Sixteen Variants of a Minibinder for a bAvd-like Protein

Target, a bAvd-like domain-containing protein from the Parcubacteria group (possibly one domain of it): MWHGYRNDFPKSSRYTLGDKIDSTFIHILECLFIASYQSKTEKLPMIRVAVRKTDVLKFFLRVAWELRALDNRKYALLSEKTDELGRMIGGWKKGLESKTPAR
Binder, the 85-residue starting design: SPEARRTGSRIFVGIAARYAPDPETRRRARAALDRMRDDAEVDPAAEEFYDVYRRRPPLSDENARRFDALFGVLLEILAILLAPR

Modelled complex:
């Protein structure tokens, strides 16, 4: 918490929160990459993780905006794209959960 | 574009660090990823690992379409994050 509020290290809050954003982003990509190669029964657990990580990414972006590490224009664009990402992953998840999946 | 390649390089180095089949390649990718955080945006090792991703095993048409669409949106997000103000 105090790292996010120290202005005498201008990049300290961005560095720490930036690392969390980067890590979460990479984990989403990893989940989706792994899921693309897995069988249907193995895909669903991985896609569920991707859904959760997308929500975590949205949370960290919100925090970054509240701490003024992201300006309003960047945050608005990121919100639009992370919402789109969440809808696409959610659609994949629903397809995997159905009795007759669209293949 | 050099900016789009640099963005793609960070993503692919991260993938290689976790999923490259060779343990030595994973180790090198981790070191390259750590250097990218310190050196910012130009790392020749990242180009090498980008080539690994480009040669990934083929997917079924359905899985490829799904992944490519999601990957495109992820790249747009990353481009916004990495863009200057």

The site is a mostly helical face of the target. Its greasy core includes F25, L29, L32, F33, L78, L85, M88 and W92, with charged E30, K74, K81 and E84 around it. The binder's helix 4 covers much of this face, and helix 1 lies along L29, F33 and E30. Every gain, loss or tie described here is a computed estimate, as are the structures; nothing has been measured. Each variant is made from the current lead, which at first is the starting design.

For binding to the target, is the L74->Y + I77->N variant an upgrade or a downgrade? A downgrade, and a large one by prediction, so the lead stays as it is. Both residues sit on the binder's helix 4. L74 touches the target's F25, L29 and L85, while I77 reaches F25, K81, T82 and L85. The model can't place the edited binder reliably, so the new contacts can't be read. Both edits bring polar groups to a greasy patch, which probably hurts, though the two can't be separated.

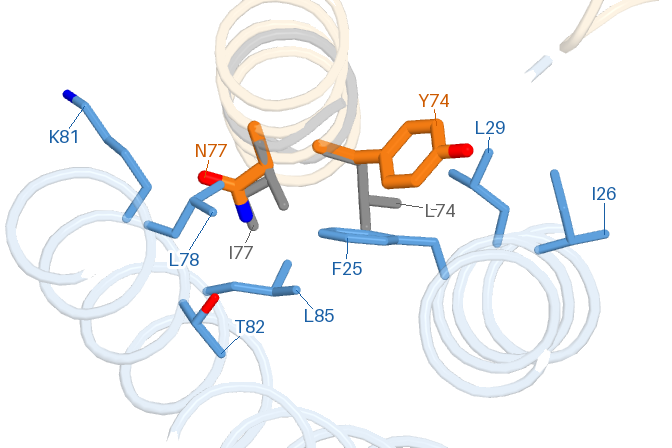
Close-up of L74->Y + I77->N, with the old side chains gray, the new ones orange and the target's F25, L29, K81, T82 and L85 blue. Only one of the repeated predictions is pictured each time, with dashes for its possible hydrogen bonds; the text follows the consensus of the predictions, so the two can differ.

True or false: compared with the current lead, Y53->F + N63->Y + I77->V + I80->L changes binding to the target very little. False; predicted binding deteriorates badly, and the lead is kept. Y53, on helix 3, rests on the target's F33. On helix 4, N63 hydrogen-bonds to K43 and to the backbone of S36, I77 lies against F25 and L85, and I80 covers K74, L77 and L78. Again no trustworthy placement comes back. Y63 is much bulkier than asparagine and may crowd its surroundings, but with four edits at once the blame can't be assigned.

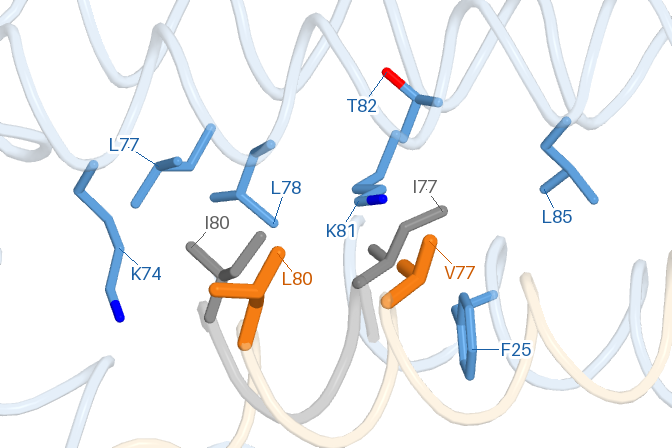
Close-up of I77->V and I80->L, with the target's F25, K74, L77, L78, K81, T82 and L85.

Is the S60->P variant a stronger binder? No, it's predicted to be a much weaker one, and the lead doesn't change. S60 sits in the loop just before helix 4 and has no steady contact with the target, so lost contacts at this position don't explain the result. Proline stiffens the backbone, so the edit may disturb the binder's own shape; that is a guess, since the variant has no reliable pose.

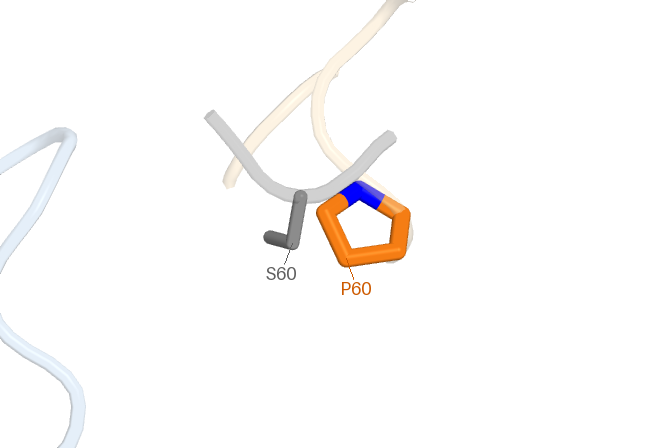
Close-up of S60->P, where no target residue is close enough to be drawn.

Would the R66->W + P84->E variant bind the target better or worse than the current lead? Worse, according to the prediction, so neither edit is carried forward. R66, on helix 4, lies against the target's W92; W66 keeps that contact and adds M88 and G91. P84, in the tail loop, touches nothing steadily, and neither does E84. The extra aromatic contact doesn't bring a predicted gain. Elsewhere, the backbone hydrogen bond from the binder's L81 to the target's K74 disappears, which may be part of the cost.

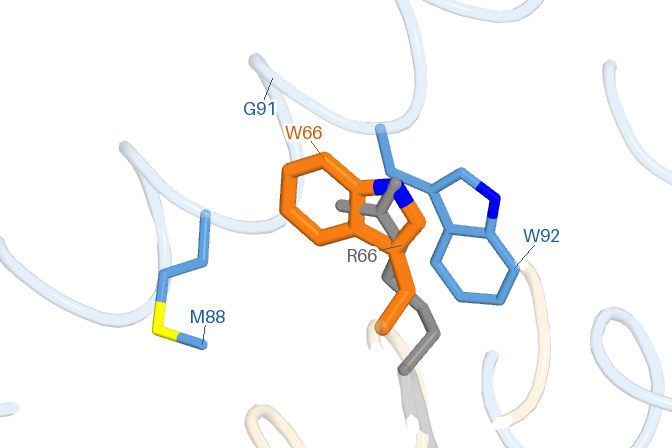
Close-up of R66->W, with the target's M88, G91 and W92.

Does P58->R + L70->Y + F71->A + L74->F make this binder a weaker binder of the target? Yes, far weaker in the prediction, and the lead stands. P58 is in a loop without steady target contact. The other three are on helix 4: L70 meets L32, M88 and W92, F71 meets L29, and L74 meets F25, L29 and L85. The edited binder can't be placed with confidence. F71->A removes a large greasy side chain, a likely loss, but the four edits can't be told apart.

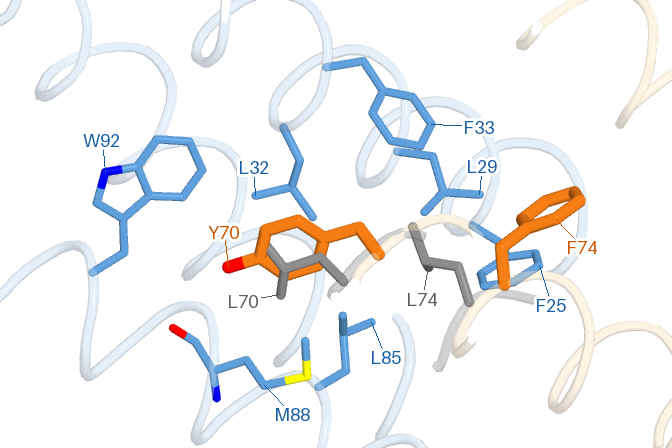
Close-up of L70->Y and L74->F, with the target's F25, L29, L32, F33, L85, M88 and W92.

For binding to the target, is the F67->A variant an upgrade or a downgrade? A downgrade, by prediction, and the lead keeps its phenylalanine. F67, on helix 4, covers the target's L29, L32, F33 and S36. A67 retains only faint contact with S36 and W92. The binder's L70 picks up I89, which evidently doesn't compensate. As this edit stands alone, the inference is fairly clean: alanine is too small to fill this greasy patch.

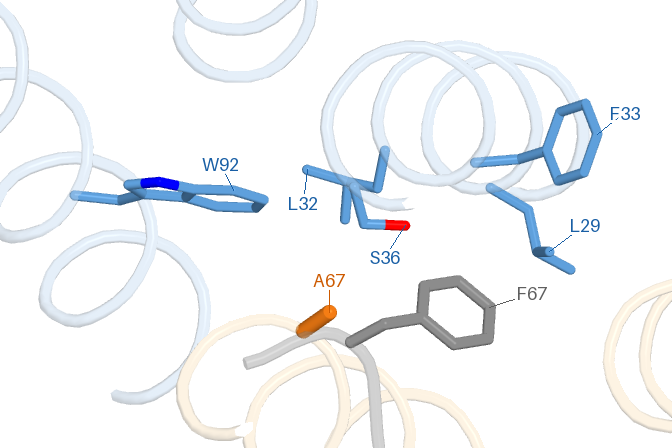
Close-up of F67->A, with the target's L29, L32, F33, S36 and W92.

True or false: compared with the current lead, I77->E changes binding to the target very little. False; predicted binding deteriorates sharply, and I77 stays. This helix 4 residue sits against the target's F25, K81, T82 and L85. K81 could in principle welcome a negative charge, but no dependable pose emerges. The likely problem is that a charged side chain is a poor match for F25 and L85.

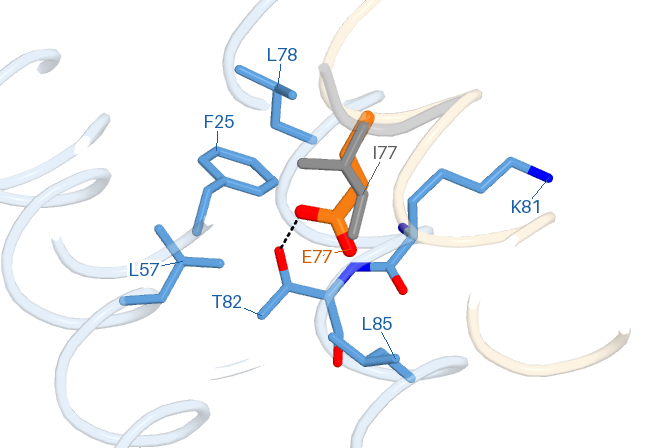
Close-up of I77->E, with the target's F25, L57, L78, K81, T82 and L85.

Is the A16->V + Y19->H variant a stronger binder? Yes, far stronger by prediction, and it becomes the current lead. Both residues are on helix 1. A16 has no steady contact, whereas V16 rests on the target's F33. Y19 hydrogen-bonds to E30 and touches I34; H19 loses that hydrogen bond in the model but still touches both and adds F33. L74 also gains I28, while Y53 loses F33. More greasy contact around F33 probably helps, though the edits' shares are unknown.

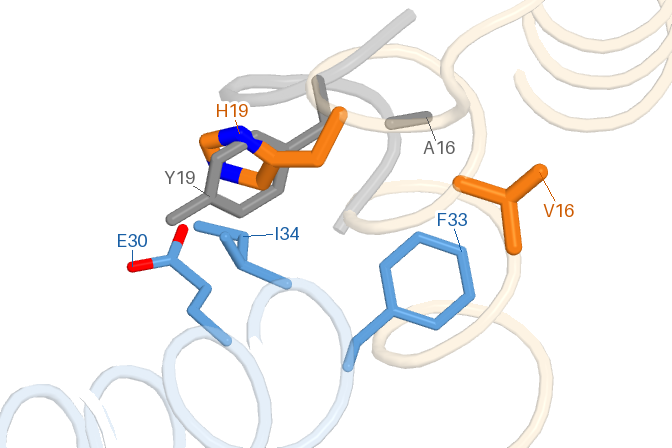
Close-up of A16->V + Y19->H, with the target's E30, F33 and I34.

Would the N63->A variant bind the target better or worse than the current lead? Better, the prediction says, so A63 is carried forward. N63, near the start of helix 4, touches the target's S36 and hydrogen-bonds to its backbone. A63 keeps the touch and gives up the hydrogen bond. The contacts alone don't explain a gain; perhaps burying a polar side chain here costs more than its hydrogen bond returns.

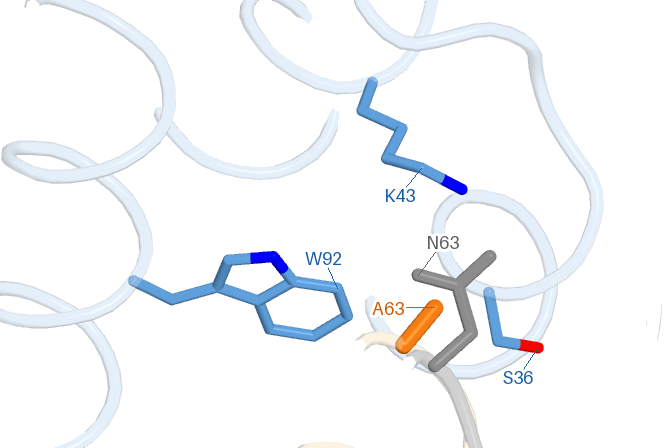
Close-up of N63->A, with the target's S36, K43 and W92.

Does I15->R + V73->R + L81->R + R85->N make this binder a weaker binder of the target? Yes, much weaker as modelled, and the lead is unchanged. I15, on helix 1, touches L29, E30 and F33. On helix 4, V73 meets E84, L85 and M88, and L81 meets Y5 and L78. R85, in the tail, forms a salt bridge with the target's D8. The variant has no reliable pose. Three new charges at largely greasy contacts, plus the loss of one that pairs with D8, likely hurt together.

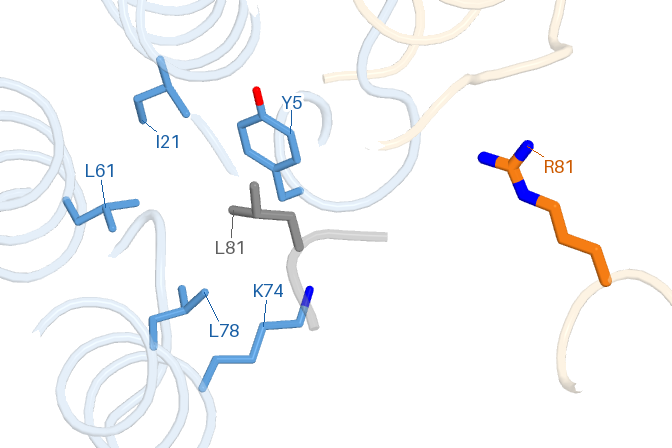
Close-up of L81->R, laid onto the earlier design's pose, with the target's Y5, I21, L61, K74 and L78.

For binding to the target, is the F71->Y + L82->E variant an upgrade or a downgrade? A downgrade in the prediction, so both edits are dropped. On helix 4, Y71 keeps F71's contact with the target's L29. Near the helix's end, L82 grazes W2, and E82 only grazes W2, H3, G4 and Y5. The binder's P58 and L59 gain Y37 and S36, while L70 loses I89. These small shifts don't clearly explain the result.

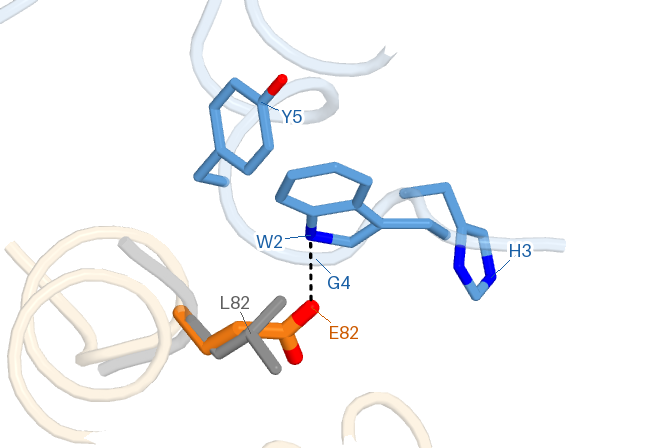
Close-up of L82->E, with the target's W2, H3, G4 and Y5.

True or false: compared with the current lead, E3->L + P21->L + R66->Y + I80->W changes binding to the target very little. False; binding is predicted to deteriorate greatly, and the lead stays. E3, on helix 1, has no steady contact, and P21, in a loop, touches the target's Y37. On helix 4, R66 lies on W92 and I80 on K74, L77 and L78. The new pose can't be trusted. W80 is far larger than isoleucine and may not fit, but this variant can't isolate it.

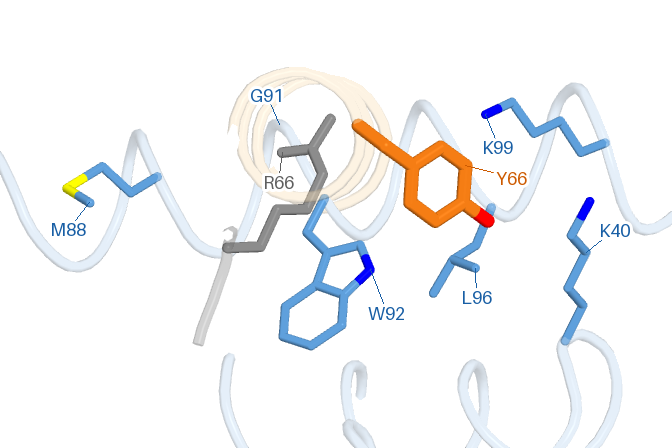
Close-up of R66->Y, laid onto the earlier design's pose, with the target's K40, M88, G91, W92, L96 and K99.

Is the L74->I + L82->F variant a stronger binder? No, it's a far weaker binder by prediction, and the lead holds. On helix 4, I74 keeps the target's F25, L29 and L85 but loses I28. F82 gains M1, where L82 only brushes W2. Nearby, I77 loses L85 and L78 loses F25, although L81 gains F25. Those losses fit a weaker greasy core, but hardly account for so large a drop.

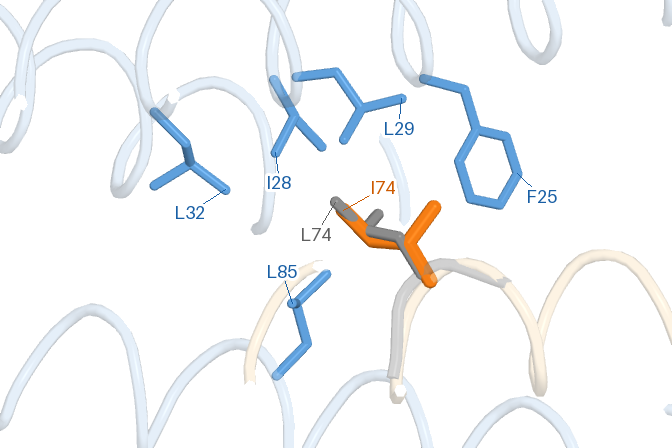
Close-up of L74->I, with the target's F25, I28, L29, L32 and L85.

Would the E3->R + G8->M + V73->A + L82->E variant bind the target better or worse than the current lead? Better, as predicted, and all four edits are carried forward. On helix 1, R3 just grazes H3 and G4, while M8 covers the target's F25 and L29, which G8 doesn't reach. On helix 4, A73 keeps M88 but loses E84 and L85, and E82 settles against H3. There are costs: F71 loses L29, and E76 now lies near the like-charged E84. M8's added greasy contact is a plausible source of the gain, but the edits aren't tested separately.

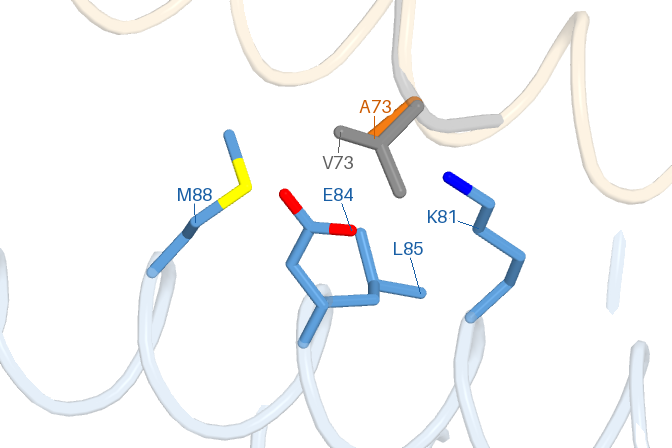
Close-up of V73->A, with the target's K81, E84, L85 and M88.

Does F67->L + L81->W make this binder a weaker binder of the target? Yes, weaker by prediction, and the lead remains. On helix 4, L67 keeps the target's L32 and F33 but loses L29 and S36. W81 gains I21, L61, L70 and a hydrogen bond to D22, and keeps its backbone hydrogen bond to K74, though Y5 is lost. The new contacts evidently don't pay for the whole change; the smaller, non-aromatic side chain at 67 may be one reason.

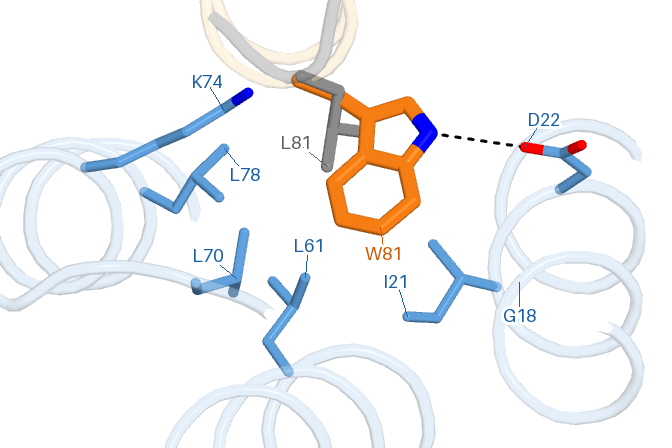
Close-up of L81->W, with the target's G18, I21, D22, L61, L70, K74 and L78.

For binding to the target, is the M8->E + L74->M + I80->V + L81->F variant an upgrade or a downgrade? A downgrade, and a large one in the prediction, so the lead is kept. On helix 1, E8 loses M8's hold on the target's F25 and L29, and neighboring I11 and F12 lose contacts there too. On helix 4, M74 keeps all of L74's contacts, V80 loses K81, and F81 adds M1 and L61. Swapping a greasy side chain for a charged one at 8 is a likely cause, though not an isolated one.

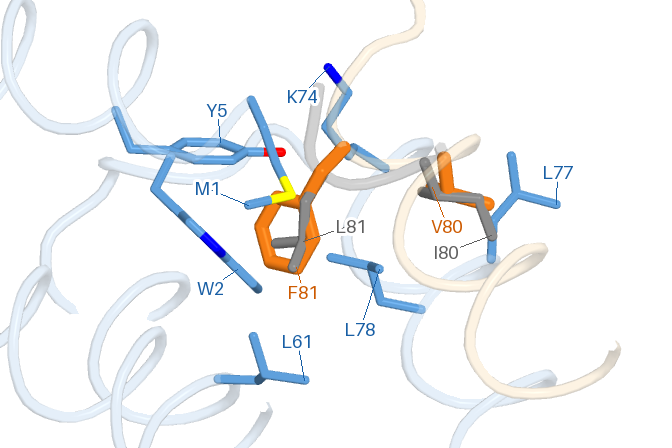
Close-up of I80->V and L81->F, with the target's M1, W2, Y5, L61, K74, L77 and L78.

The best design overall is therefore the one carrying E3->R, G8->M, A16->V, Y19->H, N63->A, V73->A and L82->E, predicted to bind far better than the start: SPRARRTMSRIFVGIVARHAPDPETRRRARAALDRMRDDAEVDPAAEEFYDVYRRRPPLSDEAARRFDALFGALLEILAILEAPR

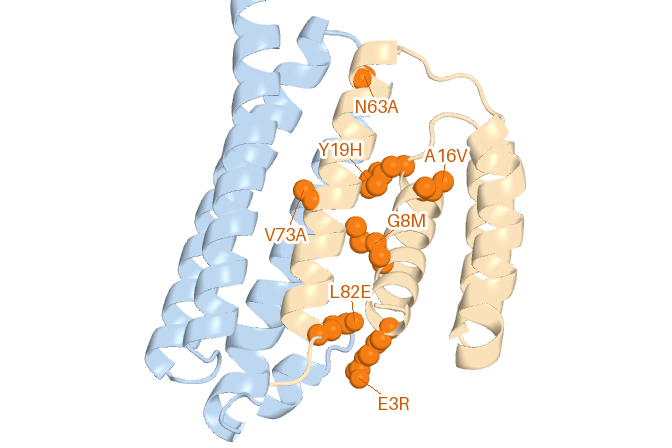
The whole final complex, target pale blue and binder pale orange, with the side chains that differ from the start as orange spheres.

What does this target want from a binder? The predictions favor a greasy helix 4 against F25, L29, L32, F33, L85 and M88. The clearest positions are F67, where alanine alone costs binding, and I77, where glutamate alone costs far more. L70, L74, I80 and L81 also carry contacts, and every variant that changes them loses, but always alongside other edits, so keeping them is the cautious choice. On helix 1, the predictions favor greasy side chains at 8, 11, 12, 15 and 16 facing F25, L29 and F33, with H19 beside E30. Position 63 does better with small alanine than with asparagine. Charge seems to belong at the rim, where the final model pairs R18 with E30, E62 with K99, E76 with K81 and R85 with D8. Avoid charge in the greasy core and proline at 60, and don't assume that a larger aromatic side chain helps because it touches more: W66 and W81 both add contacts in variants predicted to be weaker.